Interviewer: The surface this nanobody covers is a mostly helical patch on a Roadblock/LAMTOR2 domain-containing protein from an unclassified Symploca.

The target sequence is: MKSYSDSEDILNALEILFDWFITRTIGIDGIALVLNSNIIARSERSEEEFDTTVIASLLANLSETTIETLGDNINLCYVNLITQNANGELQAWTIVYPYENYRLIFSGKIDREKKIQLDQAVDSYVQDLVPLIKSYDNIT

The starting nanobody is: QVQLVESGGGLVQPGGRLRLSCAASGFNIEYAEFQWYRQSPGTERELVAAISFSGTLTDYGDSVKGRFTISRDNAKTTVYLEMNSLKPEDTATYYCSARYSKGNYWGRGTQVTVSS

Modelled complex:
Amino acid sequence: MKSYSDSEDILNALEILFDWFITRTIGIDGIALVLNSNIIARSERSEEEFDTTVIASLLANLSETTIETLGDNINLCYVNLITQNANGELQAWTIVYPYENYRLIFSGKIDREKKIQLDQAVDSYVQDLVPLIKSYDNIT
Amino acid sequence: QVQLVESGGGLVQPGGRLRLSCAASGFNIEYAEFQWYRQSPGTERELVAAISFSGTLTDYGDSVKGRFTISRDNAKTTVYLEMNSLKPEDTATYYCSARYSKGNYWGRGTQVTVSS
């Protein structure tokens, strides 16, 4: 009878799904699940997309700015950032707030014309991910 | 011990149908992604179909789209490949594969031959 590592099995299943989404979706090069500023599950196409210190700072600043501007009874649900480097290359960052203190971060290079299809894909993927996130939360 | 056992292969005429089964044991398949691959002599293995752990996401190789359907029955611990409108080009050894935890697992394969 299995009684150990159900939480690790769930995190591994999440990373398998992240890889599914990355390999099949233009505009997604990395996905991370963050709990309390720690990356607890991740998958990346070829090189490190995520820096833990940068992610922690970004998430904290978004929370602080929202509270300062809109009050502490307003919660973020979804944040989309598009950045452009010196060579004109676009990067999309999509931060989703799927459940409690969990954050999902999608990152990848995009063409501006594909943004709507990317957003629709992310919405569909989040629906597949939320049940696993809830299952993980329930056993930890 | 993880085990994947394919069955259902055989000889069939062009335009025919086959259903492959992959019986899985030794792990919790509800946390596994499954794939079907195929390989003809002198070629590299190619992805035929993939299915996510819940069965809600599927993917197919371009040459089989519209003709093949992957499905899973977690209660029976079995993954299926329904193959319709078979062509001589579909002749290959078909392998069941699973991604689970930190490993990739393979069956030993079943032969499908499409010939007049």
């Amino acid at each position: 009878m299995k009684s150990y590592s159900d939480s690790e099995d769930i995190l591994n299943a999440l990373e398998i799904l992240f890889d599914w989404f990355i390999t099949r979706t233009i505009g997604i090069d990395g996905i991370a699940l963050v709990l309390n500023s720690n990356i607890i599950a991740r998958s990346e196409r070829s090189e490190e997309e995520f820096d833990t210190t940068v992610i922690a700072s970004l998430l904290a600043n978004l929370s602080e700015t929202t509270i300062e501007t809109l009050g502490d009874n307003i919660n973020l649900c979804y944040v989309n950032l598009i950045t452009q480097n010196a060579n004109g290359e676009l990067q999309a960052w999509t931060i989703v707030y799927p459940y409690e203190n969990y954050r999902l971060i999608f990152s990848g290079k995009i063409d501006r014309e594909k943004k709507i299809q990317l957003d629709q894909a992310v919405d569909s993927y989040v629906q597949d991910l939320v049940p696993l996130i809830k299952s993980y939360d329930n056993i930890t | 011990q993880v085990q994947l056992v394919e069955s259902g292969g055989g000889l069939v005429q062009p335009g025919g149908r086959l259903r492959l089964s992959c019986a899985a044991s030794g792990f919790n398949i509800e946390y596994a992604e499954f794939q079907w691959y195929r390989q003809s002599p002198g070629t590299e293995r190619e992805l035929v179909a993939a299915i996510s752990f819940s069965g809600t996401l599927t993917d197919y190789g371009d040459s089989v789209k519209g003709r093949f359907t992957i499905s899973r029955d977690n209660a029976k611990t079995t993954v299926y490949l329904e193959m319709n409108s078979l062509k001589p080009e579909d002749t290959a050894t078909y392998y069941c594969s699973a991604r689970y935890s930190k490993g990739n697992y393979w069956g030993r394969g079943t032969q499908v031959t499409v010939s007049s």

What is that surface like?

Designer: It has a hydrophobic middle, including the target's Ile16, Leu17, Trp20 and Phe21, bordered by polar and charged residues. Numbering is sequential along each chain, without an antibody scheme. All structures and binding changes here are computed predictions, not laboratory measurements.

Interviewer: What happens on changing the nanobody's serine 52 to tryptophan, in CDR2?

Designer: Predicted binding is far weaker, so the parent sequence stays. Ser52 only grazes the target's Leu17 and Trp20. The mutant cannot be placed reliably, so it is only an inference that the large ring lacks room.

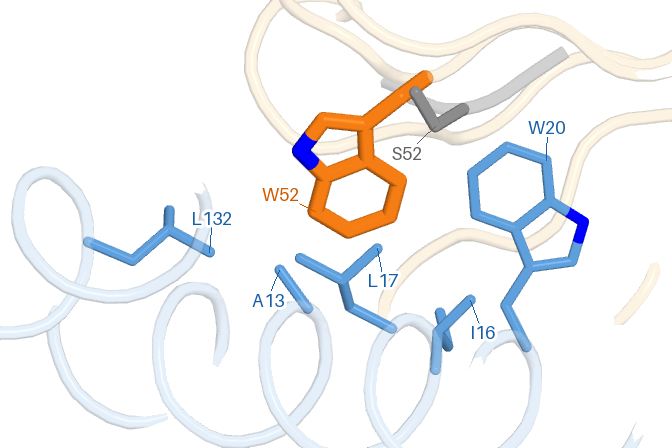
Serine 52 to tryptophan, with the old side chain gray, the new one orange, and target residues including Leu17 and Trp20 blue. Here and below, any dashes link polar atoms that lie close in one sampled model; the description keeps to bonds found in a majority of the models.

Interviewer: And threonine 56 to arginine, in the same loop?

Designer: This mutant is a better predicted binder and becomes the parent sequence. Threonine hydrogen-bonds to the target's Asp128. Arginine packs against that aspartate, forms a salt bridge with it, and hydrogen-bonds to the side chain and backbone of target Ser124. Its reach and positive charge seem to suit this acidic edge.

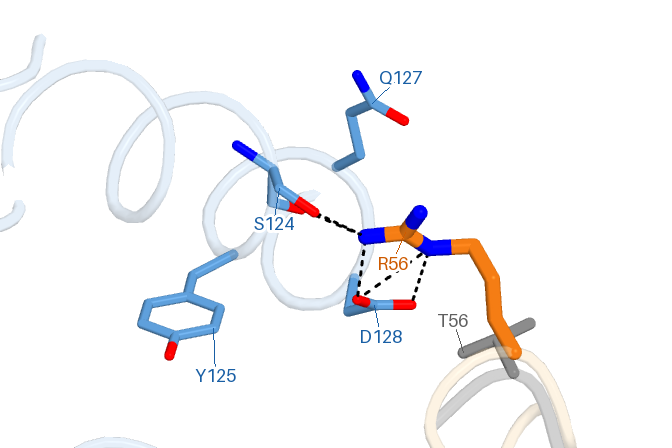
Threonine 56 to arginine, with target Ser124 and Asp128.

Interviewer: How does lysine 102 to asparagine fare, in CDR3?

Designer: Predicted affinity decreases, and lysine stays. It makes a hydrogen bond to the target's Asn12 and a salt bridge with Glu15, whereas the shorter, neutral asparagine just brushes Asn12. Losing those contacts with nothing in return may be the cost in this parent sequence.

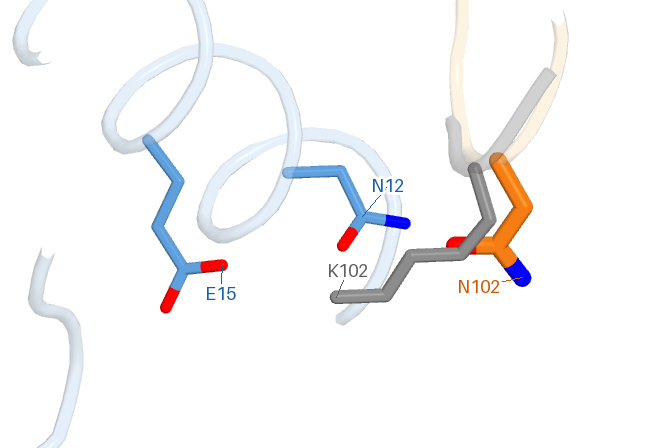
Lysine 102 to asparagine, with target Asn12 and Glu15.

Interviewer: What about leucine 57 to tryptophan, in CDR2?

Designer: It is predicted to bind more weakly and is set aside. Leucine rests against the target's Trp20, Phe21 and Asp128. Tryptophan keeps those neighbours and adds Ser124 and Tyr125, so the contacts don't explain the decline.

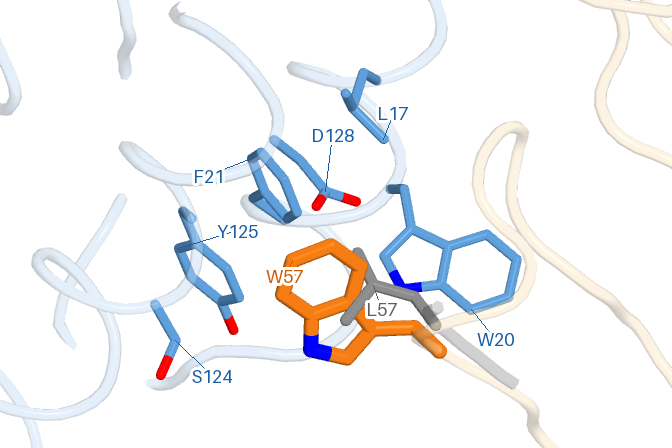
Leucine 57 to tryptophan, with target Trp20, Phe21, Ser124, Tyr125 and Asp128.

Interviewer: In CDR1, what does glutamate 33 to aspartate do?

Designer: Predicted affinity decreases sharply, so glutamate remains. It lies against the target's Ile16 and Trp20. Aspartate keeps the Ile16 contact but hydrogen-bonds to Trp20 instead of packing there, and the binder's Arg56 loses a hydrogen bond to target Ser124. The shorter side chain may shift how this parent sequence sits.

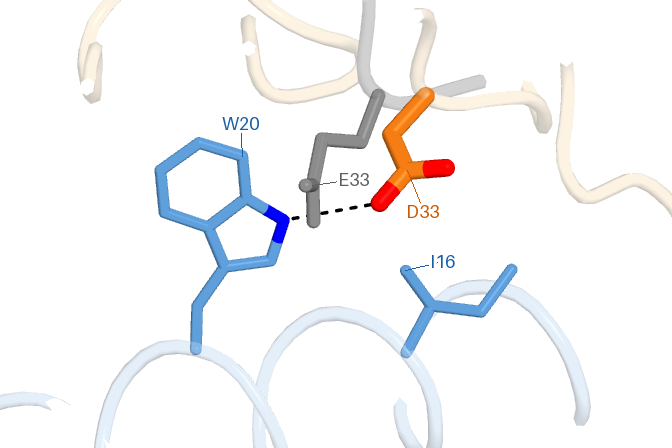
Glutamate 33 to aspartate, with target Ile16 and Trp20.

Interviewer: And tyrosine 100 to threonine, in CDR3?

Designer: That is a much poorer predicted binder and is dropped. Tyrosine packs against the target's Asp9 and hydrogen-bonds to it, while threonine merely skims Ile16. The binder's Ser101 also loses its hydrogen bond to target Asn12. Threonine has a hydroxyl too, but probably cannot carry it far enough.

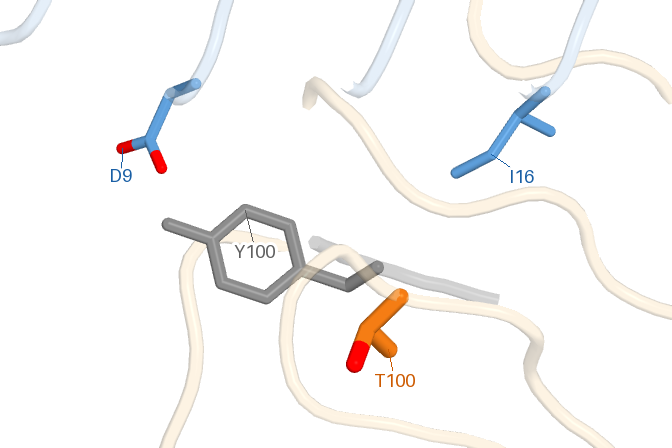
Tyrosine 100 to threonine, with target Asp9 and Ile16.

Interviewer: Next door, what comes of arginine 99 to phenylalanine?

Designer: Predicted binding is much weaker, and arginine is retained. It lies along the target's Ile16 and Asp19, forming a salt bridge with the latter. Phenylalanine cannot pair with that charge, a plausible cause, though the mutant has no trustworthy pose to inspect.

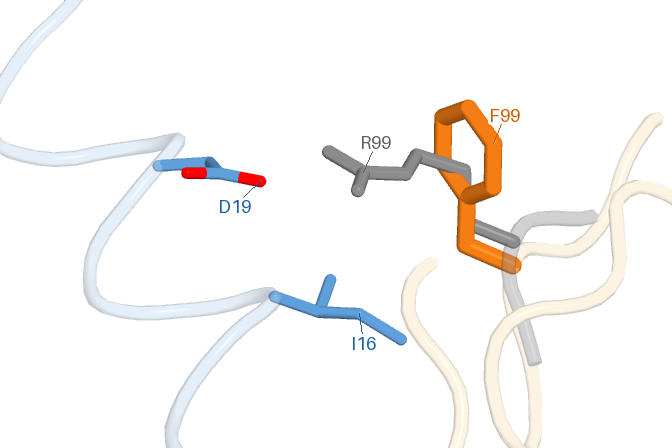
Arginine 99 to phenylalanine, with target Ile16 and Asp19.

Interviewer: How about aspartate 59 to methionine, in CDR2?

Designer: The mutant is predicted to bind far more weakly, leaving the parent sequence in place. Aspartate touches the target's Trp20 and forms a salt bridge with Arg24. Methionine's placement is too uncertain to read, but a long nonpolar side chain may be a poor neighbour for that arginine.

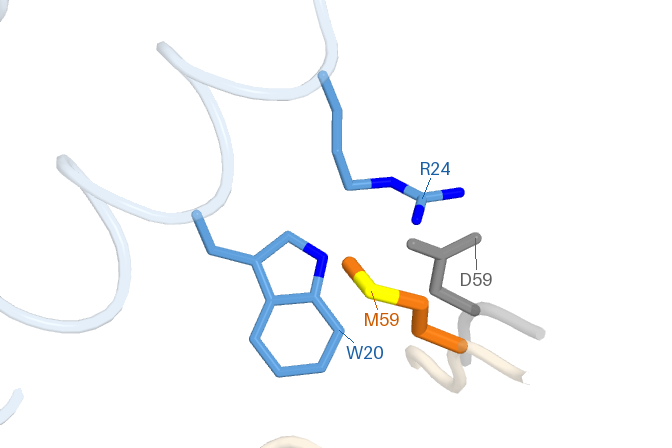
Aspartate 59 to methionine, with target Trp20 and Arg24.

Interviewer: What follows from serine 101 to glycine, in CDR3?

Designer: Predicted affinity increases, and glycine joins Arg56 in the parent sequence. Serine's hydrogen bond to the target's Asn12 goes, leaving only faint contact with Tyr4, Asn12 and Ile16. However, the binder's Tyr100 now packs against target Tyr4. Glycine's backbone freedom may let the loop settle more favorably.

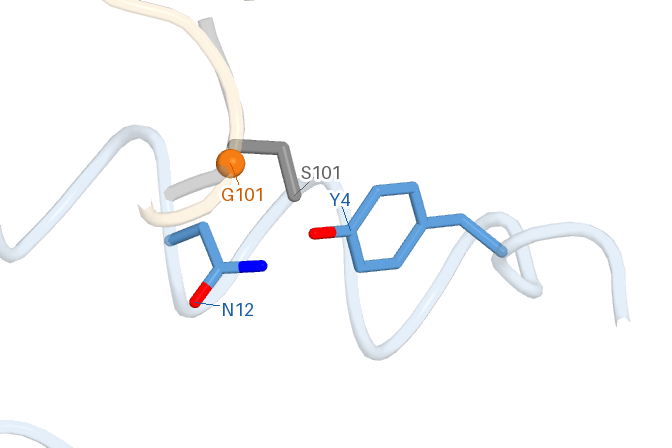
Serine 101 to glycine, with target Tyr4 and Asn12.

Interviewer: Suppose CDR2 takes phenylalanine 53 to valine, serine 54 to threonine and leucine 57 to phenylalanine together?

Designer: The combination is predicted to bind more tightly, and all three carry forward. Position 53 trades the target's Leu132 for Ile16 while keeping Leu17. Thr54 packs against and hydrogen-bonds to target Asp128, which serine hardly reaches. Phe57 adds target Tyr125 to leucine's contacts. Elsewhere, the binder's Ser52 settles against target Trp20, and its Lys102 against target Tyr4. This suggests a closer overall fit, but no single mutation can take the credit.

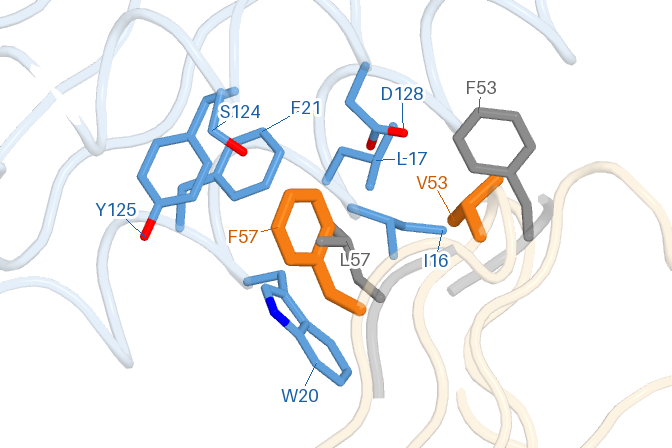
Leucine 57 to phenylalanine and phenylalanine 53 to valine, with target Ile16, Leu17, Trp20, Phe21 and Tyr125.

Interviewer: What does glutamate 33 to aspartate do in this new parent sequence?

Designer: Predicted binding is about the same, and glutamate stays. Aspartate keeps the target's Ile16 but loses the packing on Trp20. The binder's Arg99 stops packing against target Asp19 and nears the like-charged Arg24, while binder Lys102 loses its packing with target Tyr4. These contacts don't explain why a previously costly mutation is now tolerated; its effect apparently depends on the surrounding sequence.

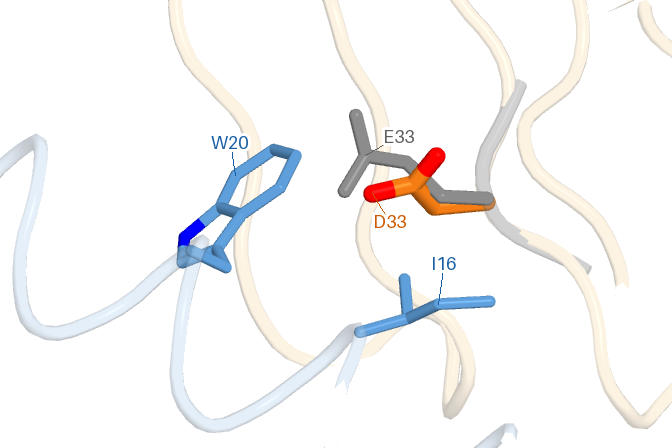
Glutamate 33 to aspartate, beside target Ile16 and Trp20.

Interviewer: And tyrosine 31 to leucine in CDR1, with isoleucine 51 to valine and arginine 56 to asparagine in CDR2?

Designer: Predicted affinity holds roughly steady, and none is adopted. Leu31 keeps the target's Asp9, Ile10 and Ala13 but loses Leu132. Either residue at 51 scarcely meets target Trp20. Asn56 replaces the salt bridge and packing at target Asp128 with a hydrogen bond. The binder's Tyr100 also loses packing with target Tyr4 and Asp9, and its Lys102 loses a backbone hydrogen bond to Tyr4. Why these losses cost so little is unclear, and individual effects could cancel.

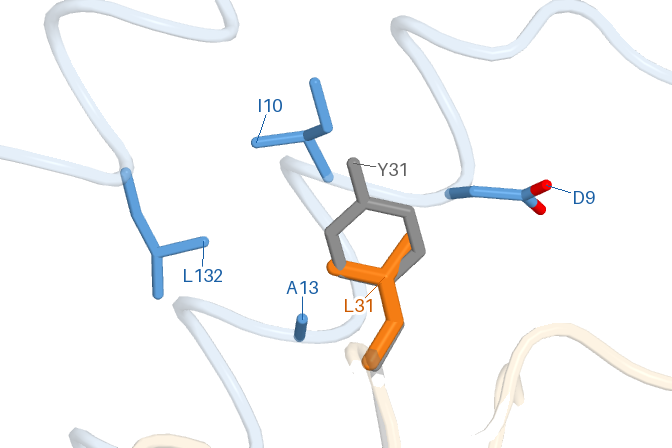
Tyrosine 31 to leucine, with target Asp9, Ile10, Ala13 and Leu132.

Interviewer: What about aspartate 59 to glutamate?

Designer: It is a comparable predicted binder, so aspartate remains. Both acids rest against the target's Trp20 and pair with Arg24, suggesting there is room for the extra length.

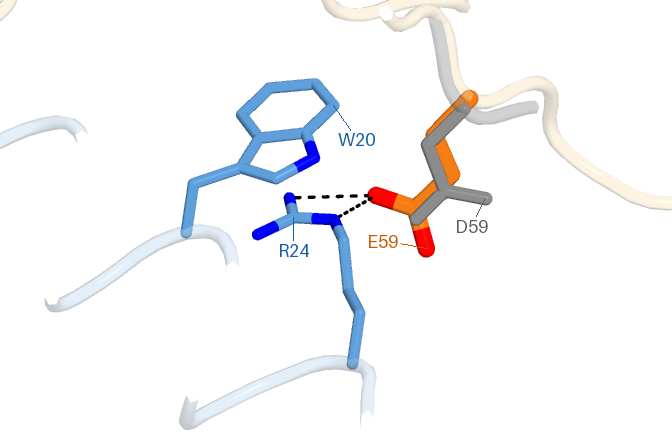
Aspartate 59 to glutamate, with target Trp20 and Arg24.

Interviewer: How does serine 52 to threonine fare?

Designer: Predicted binding hardly changes, and serine stays. Threonine keeps the packing against the target's Trp20 and adds Leu17. An extra methyl group seems to fit where tryptophan does not, though without evident benefit.

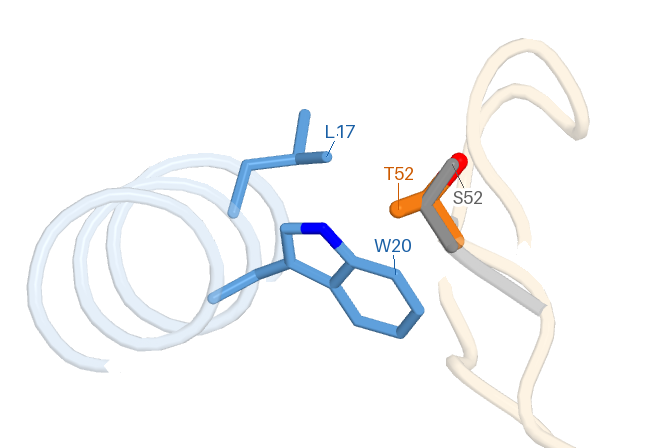
Serine 52 to threonine, with target Leu17 and Trp20.

Interviewer: And aspartate 59 to asparagine?

Designer: The mutant is predicted to bind about as tightly, and the parent sequence stands. Asparagine still lies against the target's Trp20 but gives up the salt bridge with Arg24, so the charge appears dispensable here. Methionine's result may reflect its shape, its nonpolar character or the earlier parent sequence.

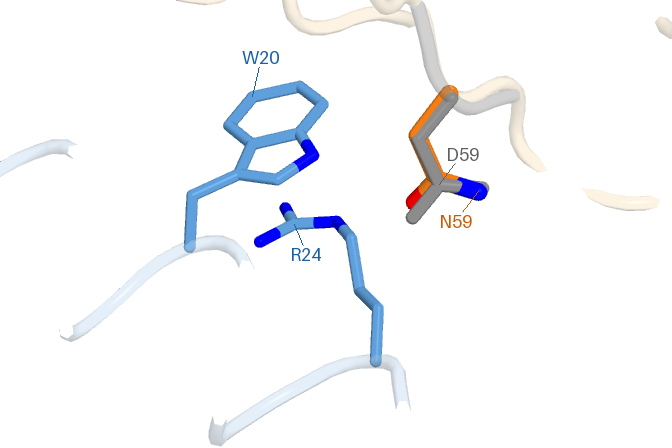
Aspartate 59 to asparagine, with target Trp20 and Arg24.

Interviewer: What happens with phenylalanine 57 to tryptophan?

Designer: Predicted affinity is essentially unchanged, so phenylalanine is kept. Tryptophan retains the target's Trp20, Phe21 and Tyr125, adds Ser124, and hydrogen-bonds to Asp128 in place of packing. Meanwhile, packing is lost between binder Val53 and target Leu17, and between binder Lys102 and target Tyr4. Gains and losses may balance here, although tryptophan falls behind leucine in the earlier setting.

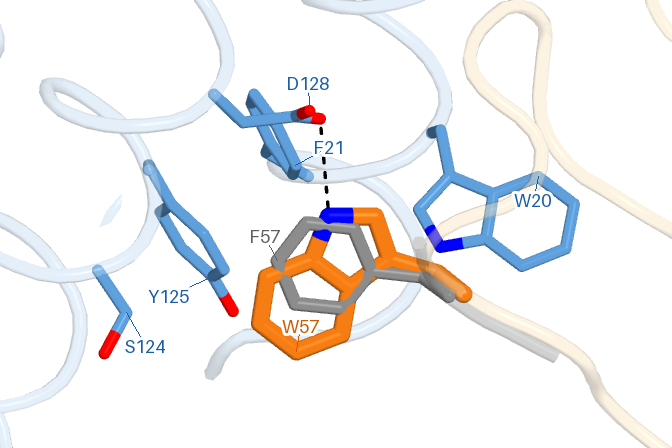
Phenylalanine 57 to tryptophan, with target Trp20, Phe21, Ser124, Tyr125 and Asp128.

Interviewer: What about combining serine 52 to phenylalanine, phenylalanine 57 to leucine and aspartate 59 to serine?

Designer: That gives a far poorer predicted binder, and none carries forward. Phe52 touches the target's Leu17 as well as Trp20, but Leu57 loses target Tyr125 and Asp128. Ser59 leaves target Trp20 and has a hydrogen bond to Arg24 in place of the salt bridge. The binder's Thr54 also loses its hold on target Asp128, and its Lys102 the backbone hydrogen bond to target Tyr4. Bulk at 52 may displace the loop, echoing tryptophan there, but these mutations cannot be separated.

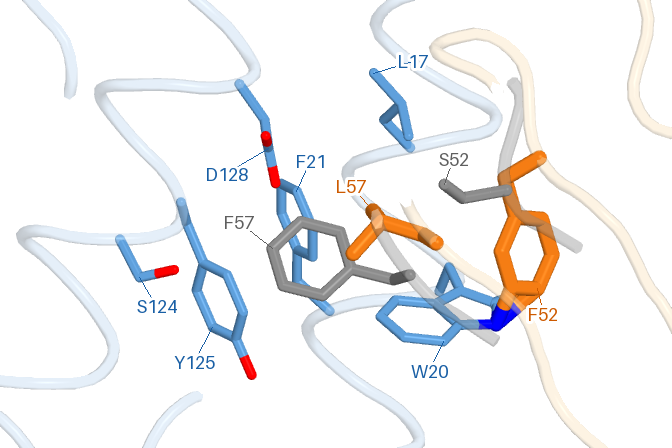
Phenylalanine 57 to leucine and serine 52 to phenylalanine, with target Leu17, Trp20, Phe21, Tyr125 and Asp128.

Interviewer: And lysine 102 to leucine, in CDR3?

Designer: Predicted binding is similar, and lysine stays. Leucine keeps the backbone hydrogen bond to the target's Tyr4 but loses the packing there, the hydrogen bond to Asn12 and the salt bridge with Glu15. Lysine's charge therefore seems unnecessary in this parent sequence. The backbone contact, absent when asparagine is tried, might account for the difference.

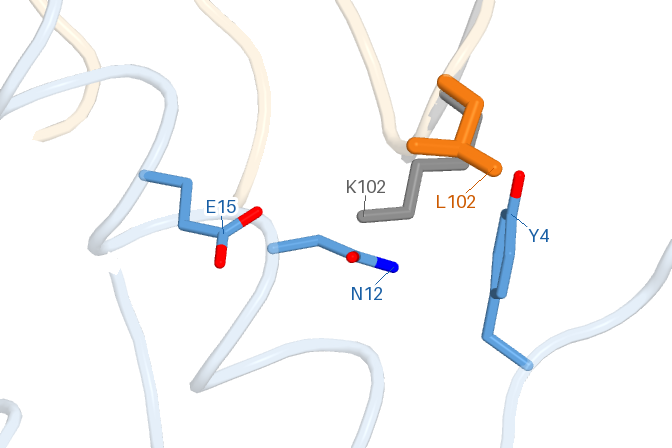
Lysine 102 to leucine, with target Tyr4, Asn12 and Glu15.

Interviewer: Which design comes out best overall?

Designer: The one combining phenylalanine 53 to valine, serine 54 to threonine, threonine 56 to arginine, leucine 57 to phenylalanine and serine 101 to glycine. Its predicted binding is far stronger than the starting nanobody's, and its interface is modelled with confidence.

Its sequence is: QVQLVESGGGLVQPGGRLRLSCAASGFNIEYAEFQWYRQSPGTERELVAAISVTGRFTDYGDSVKGRFTISRDNAKTTVYLEMNSLKPEDTATYYCSARYGKGNYWGRGTQVTVSS

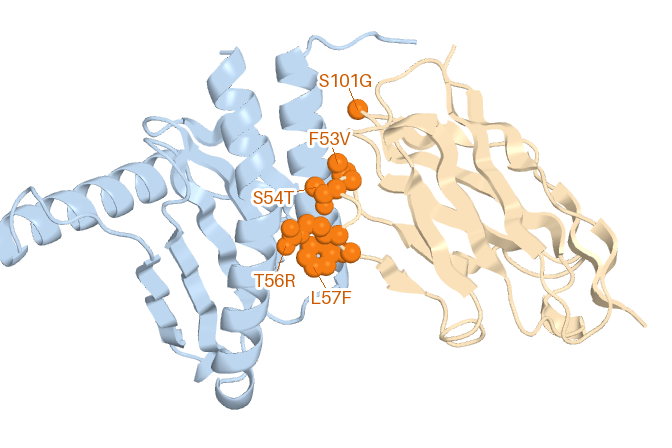
The whole final complex, with the target pale blue, the binder pale orange and side chains that differ from the start as orange spheres.

Interviewer: So what does this target want from a binder?

Designer: The predictions favor covering the target's Ile16, Leu17, Trp20 and Phe21 with hydrophobic side chains such as the binder's Val53 and Phe57, supported by Glu33, Ala50 and a small residue at 52. Around that patch they favor polar partners: binder Thr54 and Arg56 for target Asp128, binder Arg99 for target Asp19, and binder Tyr100 for target Asp9, with a flexible glycine at 101. Binder position 59 accepts either acid or asparagine, and 102 accepts lysine or leucine in the best design.

They disfavor large rings at 52, phenylalanine at 99, threonine at 100, methionine at 59 and asparagine at 102, at least in the sequences where those appear. Aspartate at 33 and tryptophan at 57 are costly in one parent sequence and neutral in another, so the predictions favor keeping glutamate and phenylalanine there.